# Fitting a nanobody to a cold-shock domain

How do you cover exposed aromatic rings while satisfying the charged and polar groups around them? That is the problem this CSD (cold-shock domain)-containing protein poses: the site has phenylalanine, tyrosine and histidine on its strands, with lysines, aspartates and asparagines nearby. All structures and outcomes here are model predictions, not experimental results.

Target sequence: MIKGTCKWFNATKGYGFIAVEGEDDVFVHISEVQKCGITLEEGAVVTFEKQVGNNGKQSACNLALAE

Starting nanobody (VHH): EVQLVESGGGVVQPGGSLRLSCAASGFALEDYNMYWYRQAAGIERELIASITASGSVLYVKSVKGRFTISRDNSENTMYLQMNSLRAEDTGLYYCAKIEVKESSSGRRSDYVIEYWGQGTLVTVSS

Backbone model:
């Protein structure tokens, strides 16, 4: 369970990035956003897990809004 | 070196079907999240479907239940089966690969490299 803040998300392109303190930004695909039924906007605080994708680089899964 | 070539577009009547292909070279298609976009005249490209490296699929509401994305890793090709086509499905269809780069400062375009094919035209007209 990792906590991060949405740095930006482009719903038209279908992806964005989550900033994680002390770590590289994490890619997030719109499919993960739609699975949890939220709107992901810049500044939203989220919890998620990492999964392997995109050329072996990690991406977000099991996304949820945090408060 | 990375190339994406779409094919299978054509003219079809409403209610008809088409199967689009996206042949990939320069990379193993199964290792990346892959996307189908379409662009109608005067509109920006919009996502319509995607498949993750793990095989999970997503469809936007306007195509869900009518379109099916799939891939054949042995042919390094992704497909979009389009059924029950409507006039609003008319447009230029692109497949895309989005390569995630090392983090950098600045504009959003600095986070990824986007690869697009030349597109294949689908025209749905009565």

Numbering is sequential along each chain, not by an antibody scheme. Initially, the binder's CDR3 covers target Tyr15, Phe17 and Phe27, CDR1 and CDR2 meet at target His29, and framework residues reach target Lys13 and Ile30. Each variant is built on, and compared with, the best design so far.

## Val112→Ala + Glu114→Leu

This CDR3 pair is predicted to be neutral. Alanine keeps valine's contact with target Tyr15 but loses Phe17, while leucine gives up glutamate's salt bridge to target Lys13 and hydrogen bond to Tyr15. The binder shifts and finds new contacts at target His29, Ser31 and Lys35, which may compensate. Neither mutation is kept.

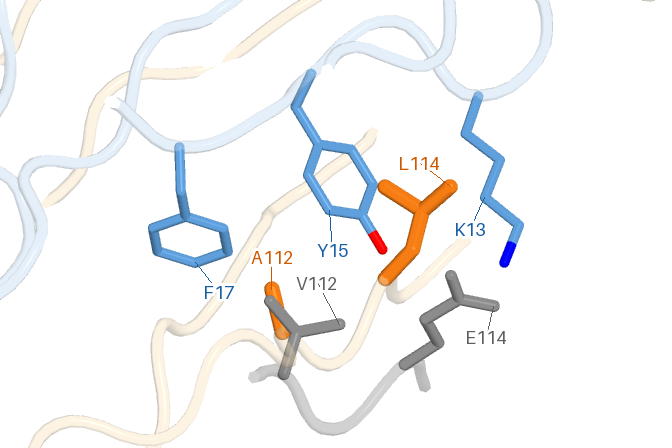
Val112→Ala + Glu114→Leu beside target Lys13, Tyr15 and Phe17, with old side chains gray, new ones orange and target residues blue. The close-ups each come from a single predicted structure, whose polar contacts are dashed; only those that persist from model to model count as bonds in the text.

## Asp110→Ser

The calculation finds this mutation harmless, with no advantage. In CDR3, aspartate has no consistent partner, whereas serine touches target Phe17. A backbone hydrogen bond forms from binder Ile98 to target Asn54 as another, from binder Val100 to target Lys57, disappears. The trade looks even, and the starting design stays.

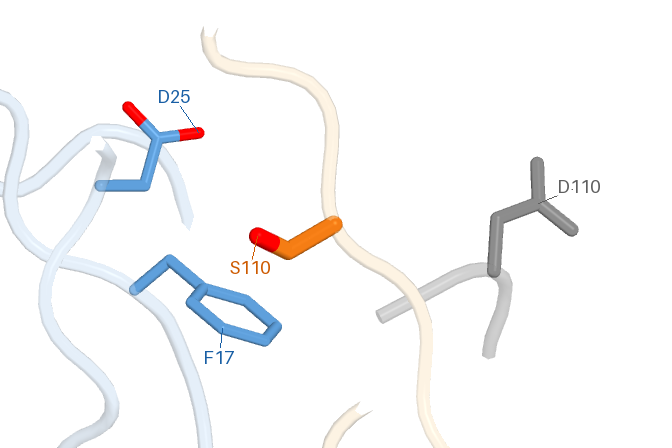
Asp110→Ser near target Phe17 and Asp25, with the old binder overlaid on the new pose.

## Tyr35→Val + Leu58→Trp

This variant is less likely to bind, by the model, and is dropped. Valine removes the CDR1 ring and hydroxyl that engage target His29, and tryptophan adds CDR2 bulk where leucine meets target Ile30, Ser31 and Gln34. The model cannot place the binder reliably, so the new contacts are unknown and either mutation could be responsible.

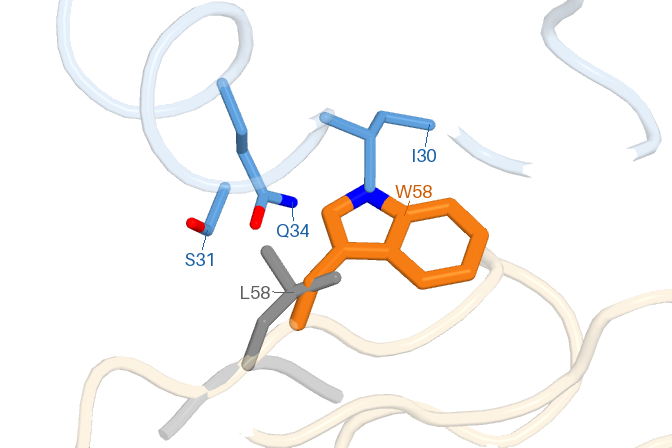
Leu58→Trp with target Ile30, Ser31 and Gln34.

## Tyr32→Asn + Ser50→Met

The pair comes out behind in the prediction and is set aside. Beforehand, CDR1 Tyr32 rests against target Asn55, and CDR2 Ser50 hydrogen-bonds to target His29. Methionine is longer than serine and lacks its hydroxyl, which could matter, but no dependable pose emerges to check that idea.

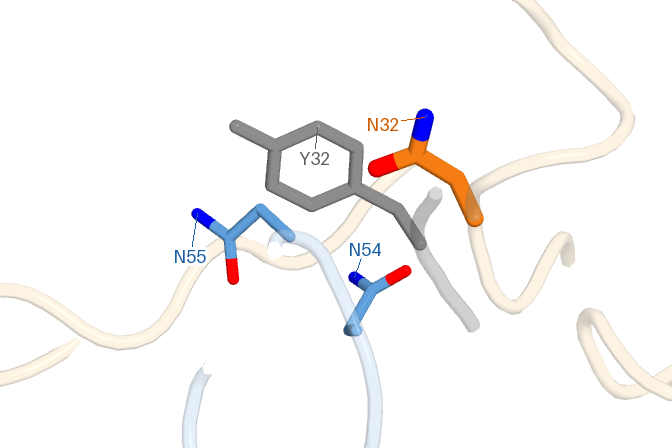
Tyr32→Asn with target Asn54 and Asn55.

## Leu58→Phe + Val100→Ile

These mutations are strongly favored by the calculation, and both carry forward. Phenylalanine covers the same helical target residues as leucine: Ile30, Ser31 and Gln34. In CDR3, isoleucine stays on target Phe17 and Phe27 and adds packing against Asn54 and Lys57, though valine's backbone hydrogen bond to Lys57 goes. Binder Asn33 and Ile98 also engage target Asn54, and binder Tyr35 reaches target Tyr15.

Slightly larger hydrophobic side chains plausibly fill the interface better, but the credit cannot be divided between them.

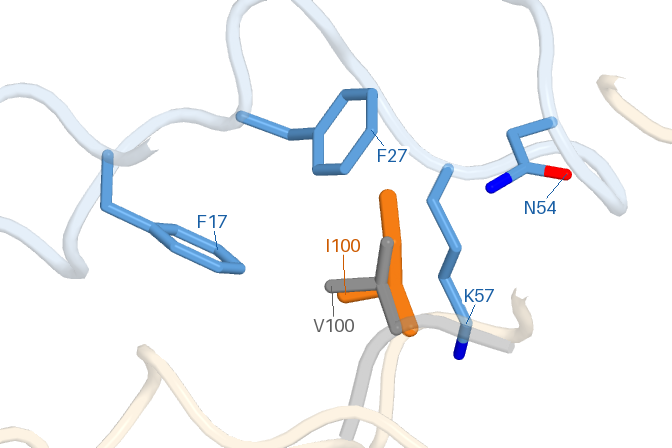
Val100→Ile with target Phe17, Phe27, Asn54 and Lys57.

## Ser103→Thr

This CDR3 mutation is predicted to be beneficial and joins the best design so far. Serine only grazes target Asp24, and threonine has no lasting contact, so the interface does not explain the gain. Threonine's β-branch might help shape the loop.

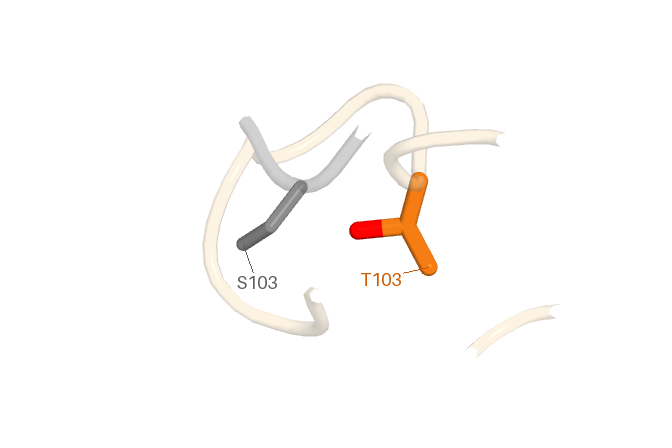
Ser103→Thr with the old binder overlaid on the new pose and no target residue near enough to draw.

## Glu102→Tyr

Tyrosine here is disfavored by the calculation, so glutamate stays. The new CDR3 ring lies against target Lys57, whereas glutamate has no steady partner in this design. That added contact does not account for the setback, although losing a negative charge near a lysine might.

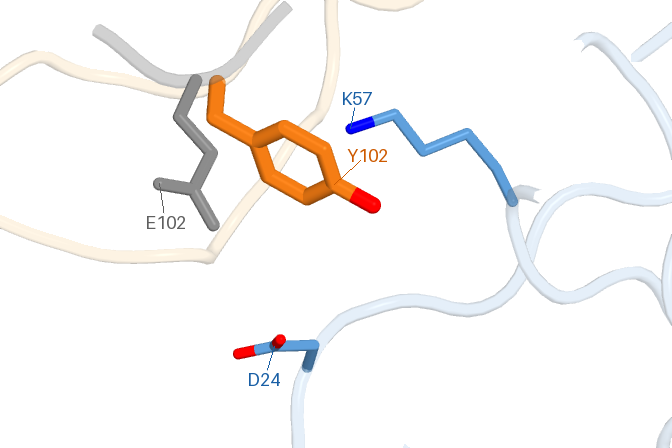
Glu102→Tyr with target Asp24 and Lys57.

## Tyr35→Asn + Ser109→Tyr

This variant comes out far behind in the prediction and is discarded. Binder position 35 exchanges packing against target Tyr15 and His29 for a hydrogen bond to the Lys13 backbone, while binder Tyr37 loses its hold on that lysine. In CDR3, serine's hydrogen bonds to target Asp25 and contact with Asp24 give way to tyrosine against target Lys7. Either disruption could be costly.

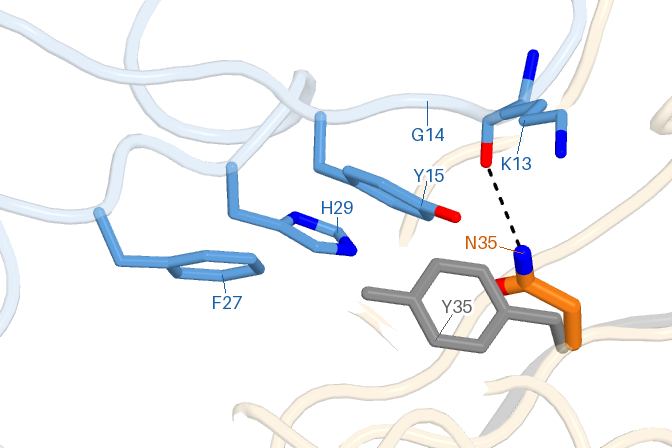
Tyr35→Asn with target Lys13, Gly14, Tyr15, Phe27 and His29.

## Val112→Met

Methionine is predicted to be harmful and is not retained. It touches target Tyr15 and Phe17 just as valine does, but binder Ile100 loses contact with target Lys57. The longer, more flexible side chain may unsettle neighboring CDR3 packing.

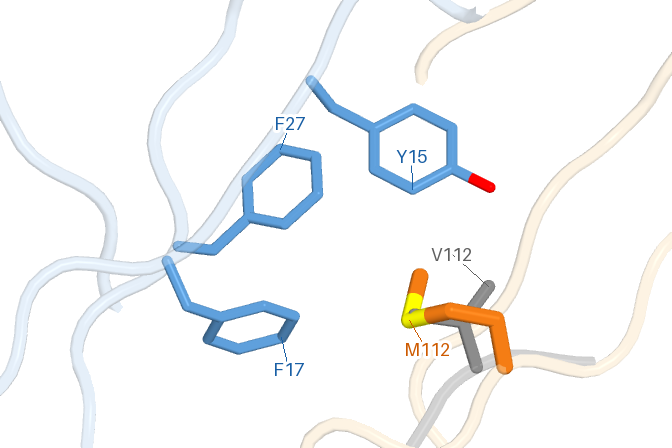
Val112→Met with target Tyr15, Phe17 and Phe27.

## Tyr32→Asn

On its own, this mutation is predicted to be neutral, and tyrosine stays. Its hydrogen bond and packing with target Asn55 dwindle to glancing contacts with Asn54 and Asn55, apparently at little cost. That casts suspicion on Ser50→Met in the earlier pair, although the background has since changed.

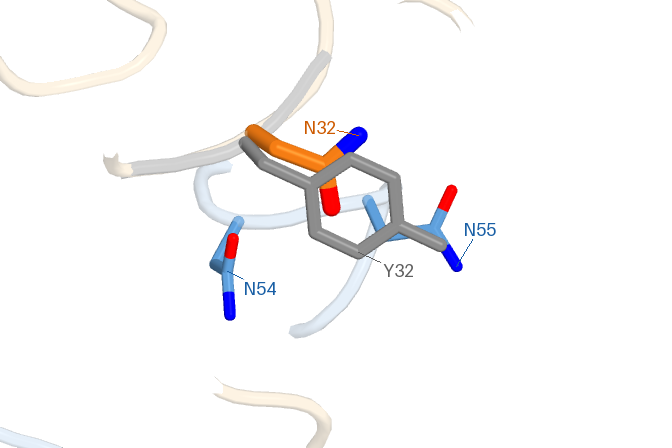
Tyr32→Asn beside target Asn54 and Asn55.

## Ser50→Pro

By the model, proline makes the nanobody much less likely to bind, and it is rejected. It touches target His29 but cannot supply serine's hydrogen bond. The pose shifts: binder Tyr35 gains a hydrogen bond to target His29 but leaves target Tyr15, and binder Leu47 loses its backbone bond to target Thr12. Both the missing hydroxyl and proline's constrained backbone may contribute.

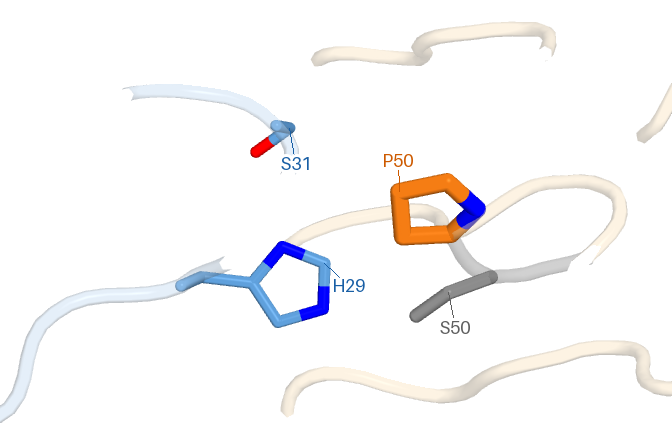
Ser50→Pro with target His29 and Ser31.

## Tyr32→Arg + Asn33→Leu

The calculation strongly disfavors this CDR1 pair, and neither mutation is kept. Arginine preserves tyrosine's interactions with target Asn55. Leucine adds target Phe27 to asparagine's contacts with His29 and Asn54, but the backbone hydrogen bond to Asn54 disappears, as does the one between binder Asp31 and target Asn55. Extra hydrophobic contact seems a poor substitute for these bonds.

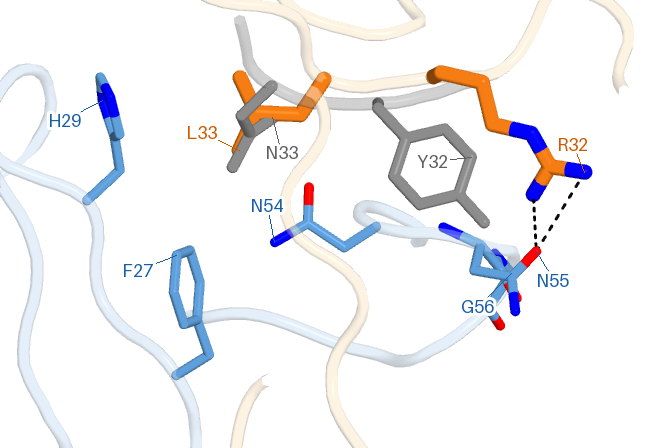
Tyr32→Arg + Asn33→Leu with target Phe27, His29, Asn54, Asn55 and Gly56.

## Ser56→Gln

This CDR2 mutation is predicted to be deleterious, so serine remains. Serine merely brushes target Ser31 and Lys35, while glutamine hydrogen-bonds to both and to Glu32. The contacts alone would suggest the opposite result. Exposed hydrogen bonds may not repay the cost of displacing water and ordering a flexible side chain.

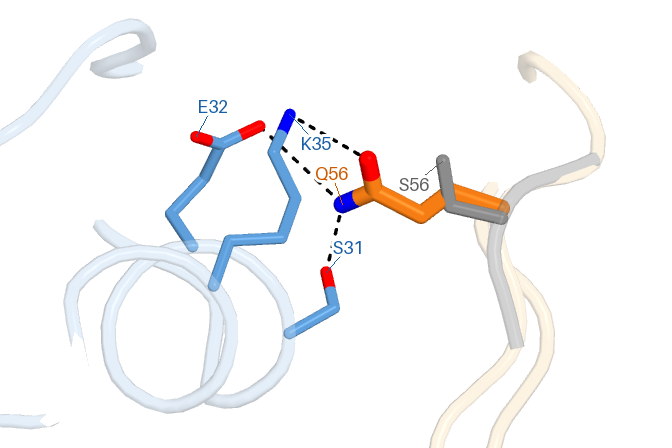
Ser56→Gln with target Ser31, Glu32 and Lys35.

## Asp110→Ser

In the current background, this mutation comes out ahead in the prediction and is carried forward. Aspartate now forms a salt bridge with target Lys7 and a hydrogen bond with Trp8, but also sits close to the negative target Asp25. Serine gives up those two bonds, keeps contact with target Phe17 and Asp25, and adds a backbone hydrogen bond to Asp25. Binder Arg108 also gains a salt bridge to target Asp24.

Relief of charge repulsion is a plausible reason. It fits the earlier neutral result too, since aspartate in the starting design has no such close encounter to relieve.

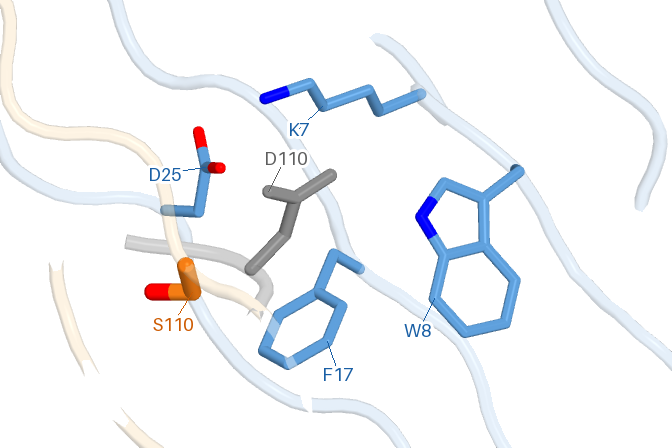
Asp110→Ser with target Lys7, Trp8, Phe17 and Asp25.

## Phe58→Tyr + Val112→Ala

Together these are predicted to be harmful and are left out. Tyrosine keeps phenylalanine's contacts with target Ile30, Ser31 and Gln34 without gaining a hydrogen bond to the target. Alanine again holds target Tyr15 and loses Phe17. Either the added hydroxyl or the lost packing could matter, and alanine's earlier appearance in a neutral pair cautions against blaming it alone.

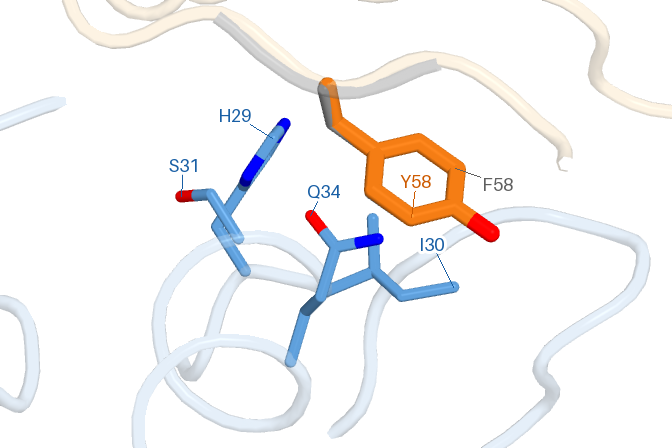
Phe58→Tyr with target His29, Ile30, Ser31 and Gln34.

## Val57→Trp + Ile98→Gln

This variant is far less likely to bind, by the model, and is not adopted. CDR2 Val57 scarcely reaches target Ser31, whereas CDR3 Ile98 sits on target Tyr15 and Phe27 and makes a backbone hydrogen bond to Asn54. A polar amide may suit that aromatic patch poorly, or tryptophan may be too bulky. The pose is too uncertain to tell.

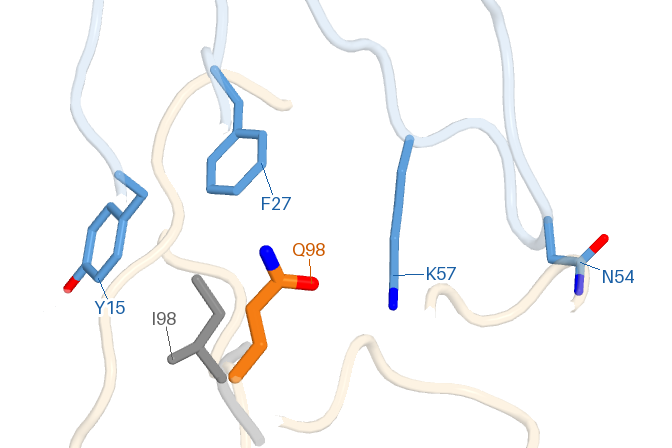
Ile98→Gln with target Tyr15, Phe27, Asn54 and Lys57.

## The resulting design and what this target wants

The overall best design carries Leu58→Phe + Val100→Ile + Ser103→Thr + Asp110→Ser. It comes out far ahead of the start in the prediction, with a confidently modelled interface.

Final sequence: EVQLVESGGGVVQPGGSLRLSCAASGFALEDYNMYWYRQAAGIERELIASITASGSVFYVKSVKGRFTISRDNSENTMYLQMNSLRAEDTGLYYCAKIEIKETSSGRRSSYVIEYWGQGTLVTVSS

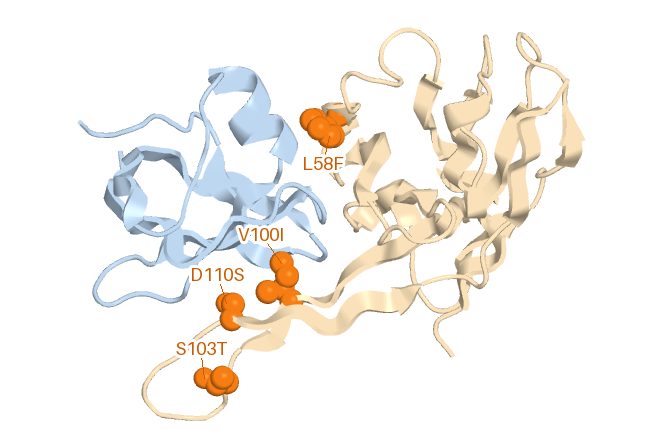
The whole final complex, with the target pale blue, the binder pale orange and side chains that differ from the start as orange spheres.

The predictions favor branched hydrophobic side chains at binder Ile98, Ile100 and Val112 over target Tyr15, Phe17 and Phe27, together with binder Phe58 against the target's helical patch. Around target His29, they favor keeping the binder's aromatic Tyr35 and small, polar Ser50, while binder Asp31 and Asn33 make backbone hydrogen bonds to target Asn55 and Asn54.

At the rim, the favored design pairs binder Glu102, Arg108 and Glu114 with target Lys57, Asp24 and Lys13, respectively, and places uncharged Ser110 beside target Asp25. Binder Tyr32 appears replaceable, as Glu114 does in one pair, and Thr103 is preferred without an evident contact.

The calculations argue against proline at binder position 50, methionine at 112, tyrosine at 102 and glutamine at 56. Variants that shrink binder Tyr35, make Asn33 hydrophobic or make Ile98 polar also fall behind, though each includes a second mutation. More contacts alone are not enough: the predictions favor modest added hydrophobic bulk that preserves the central hydrogen bonds and keeps like charges apart.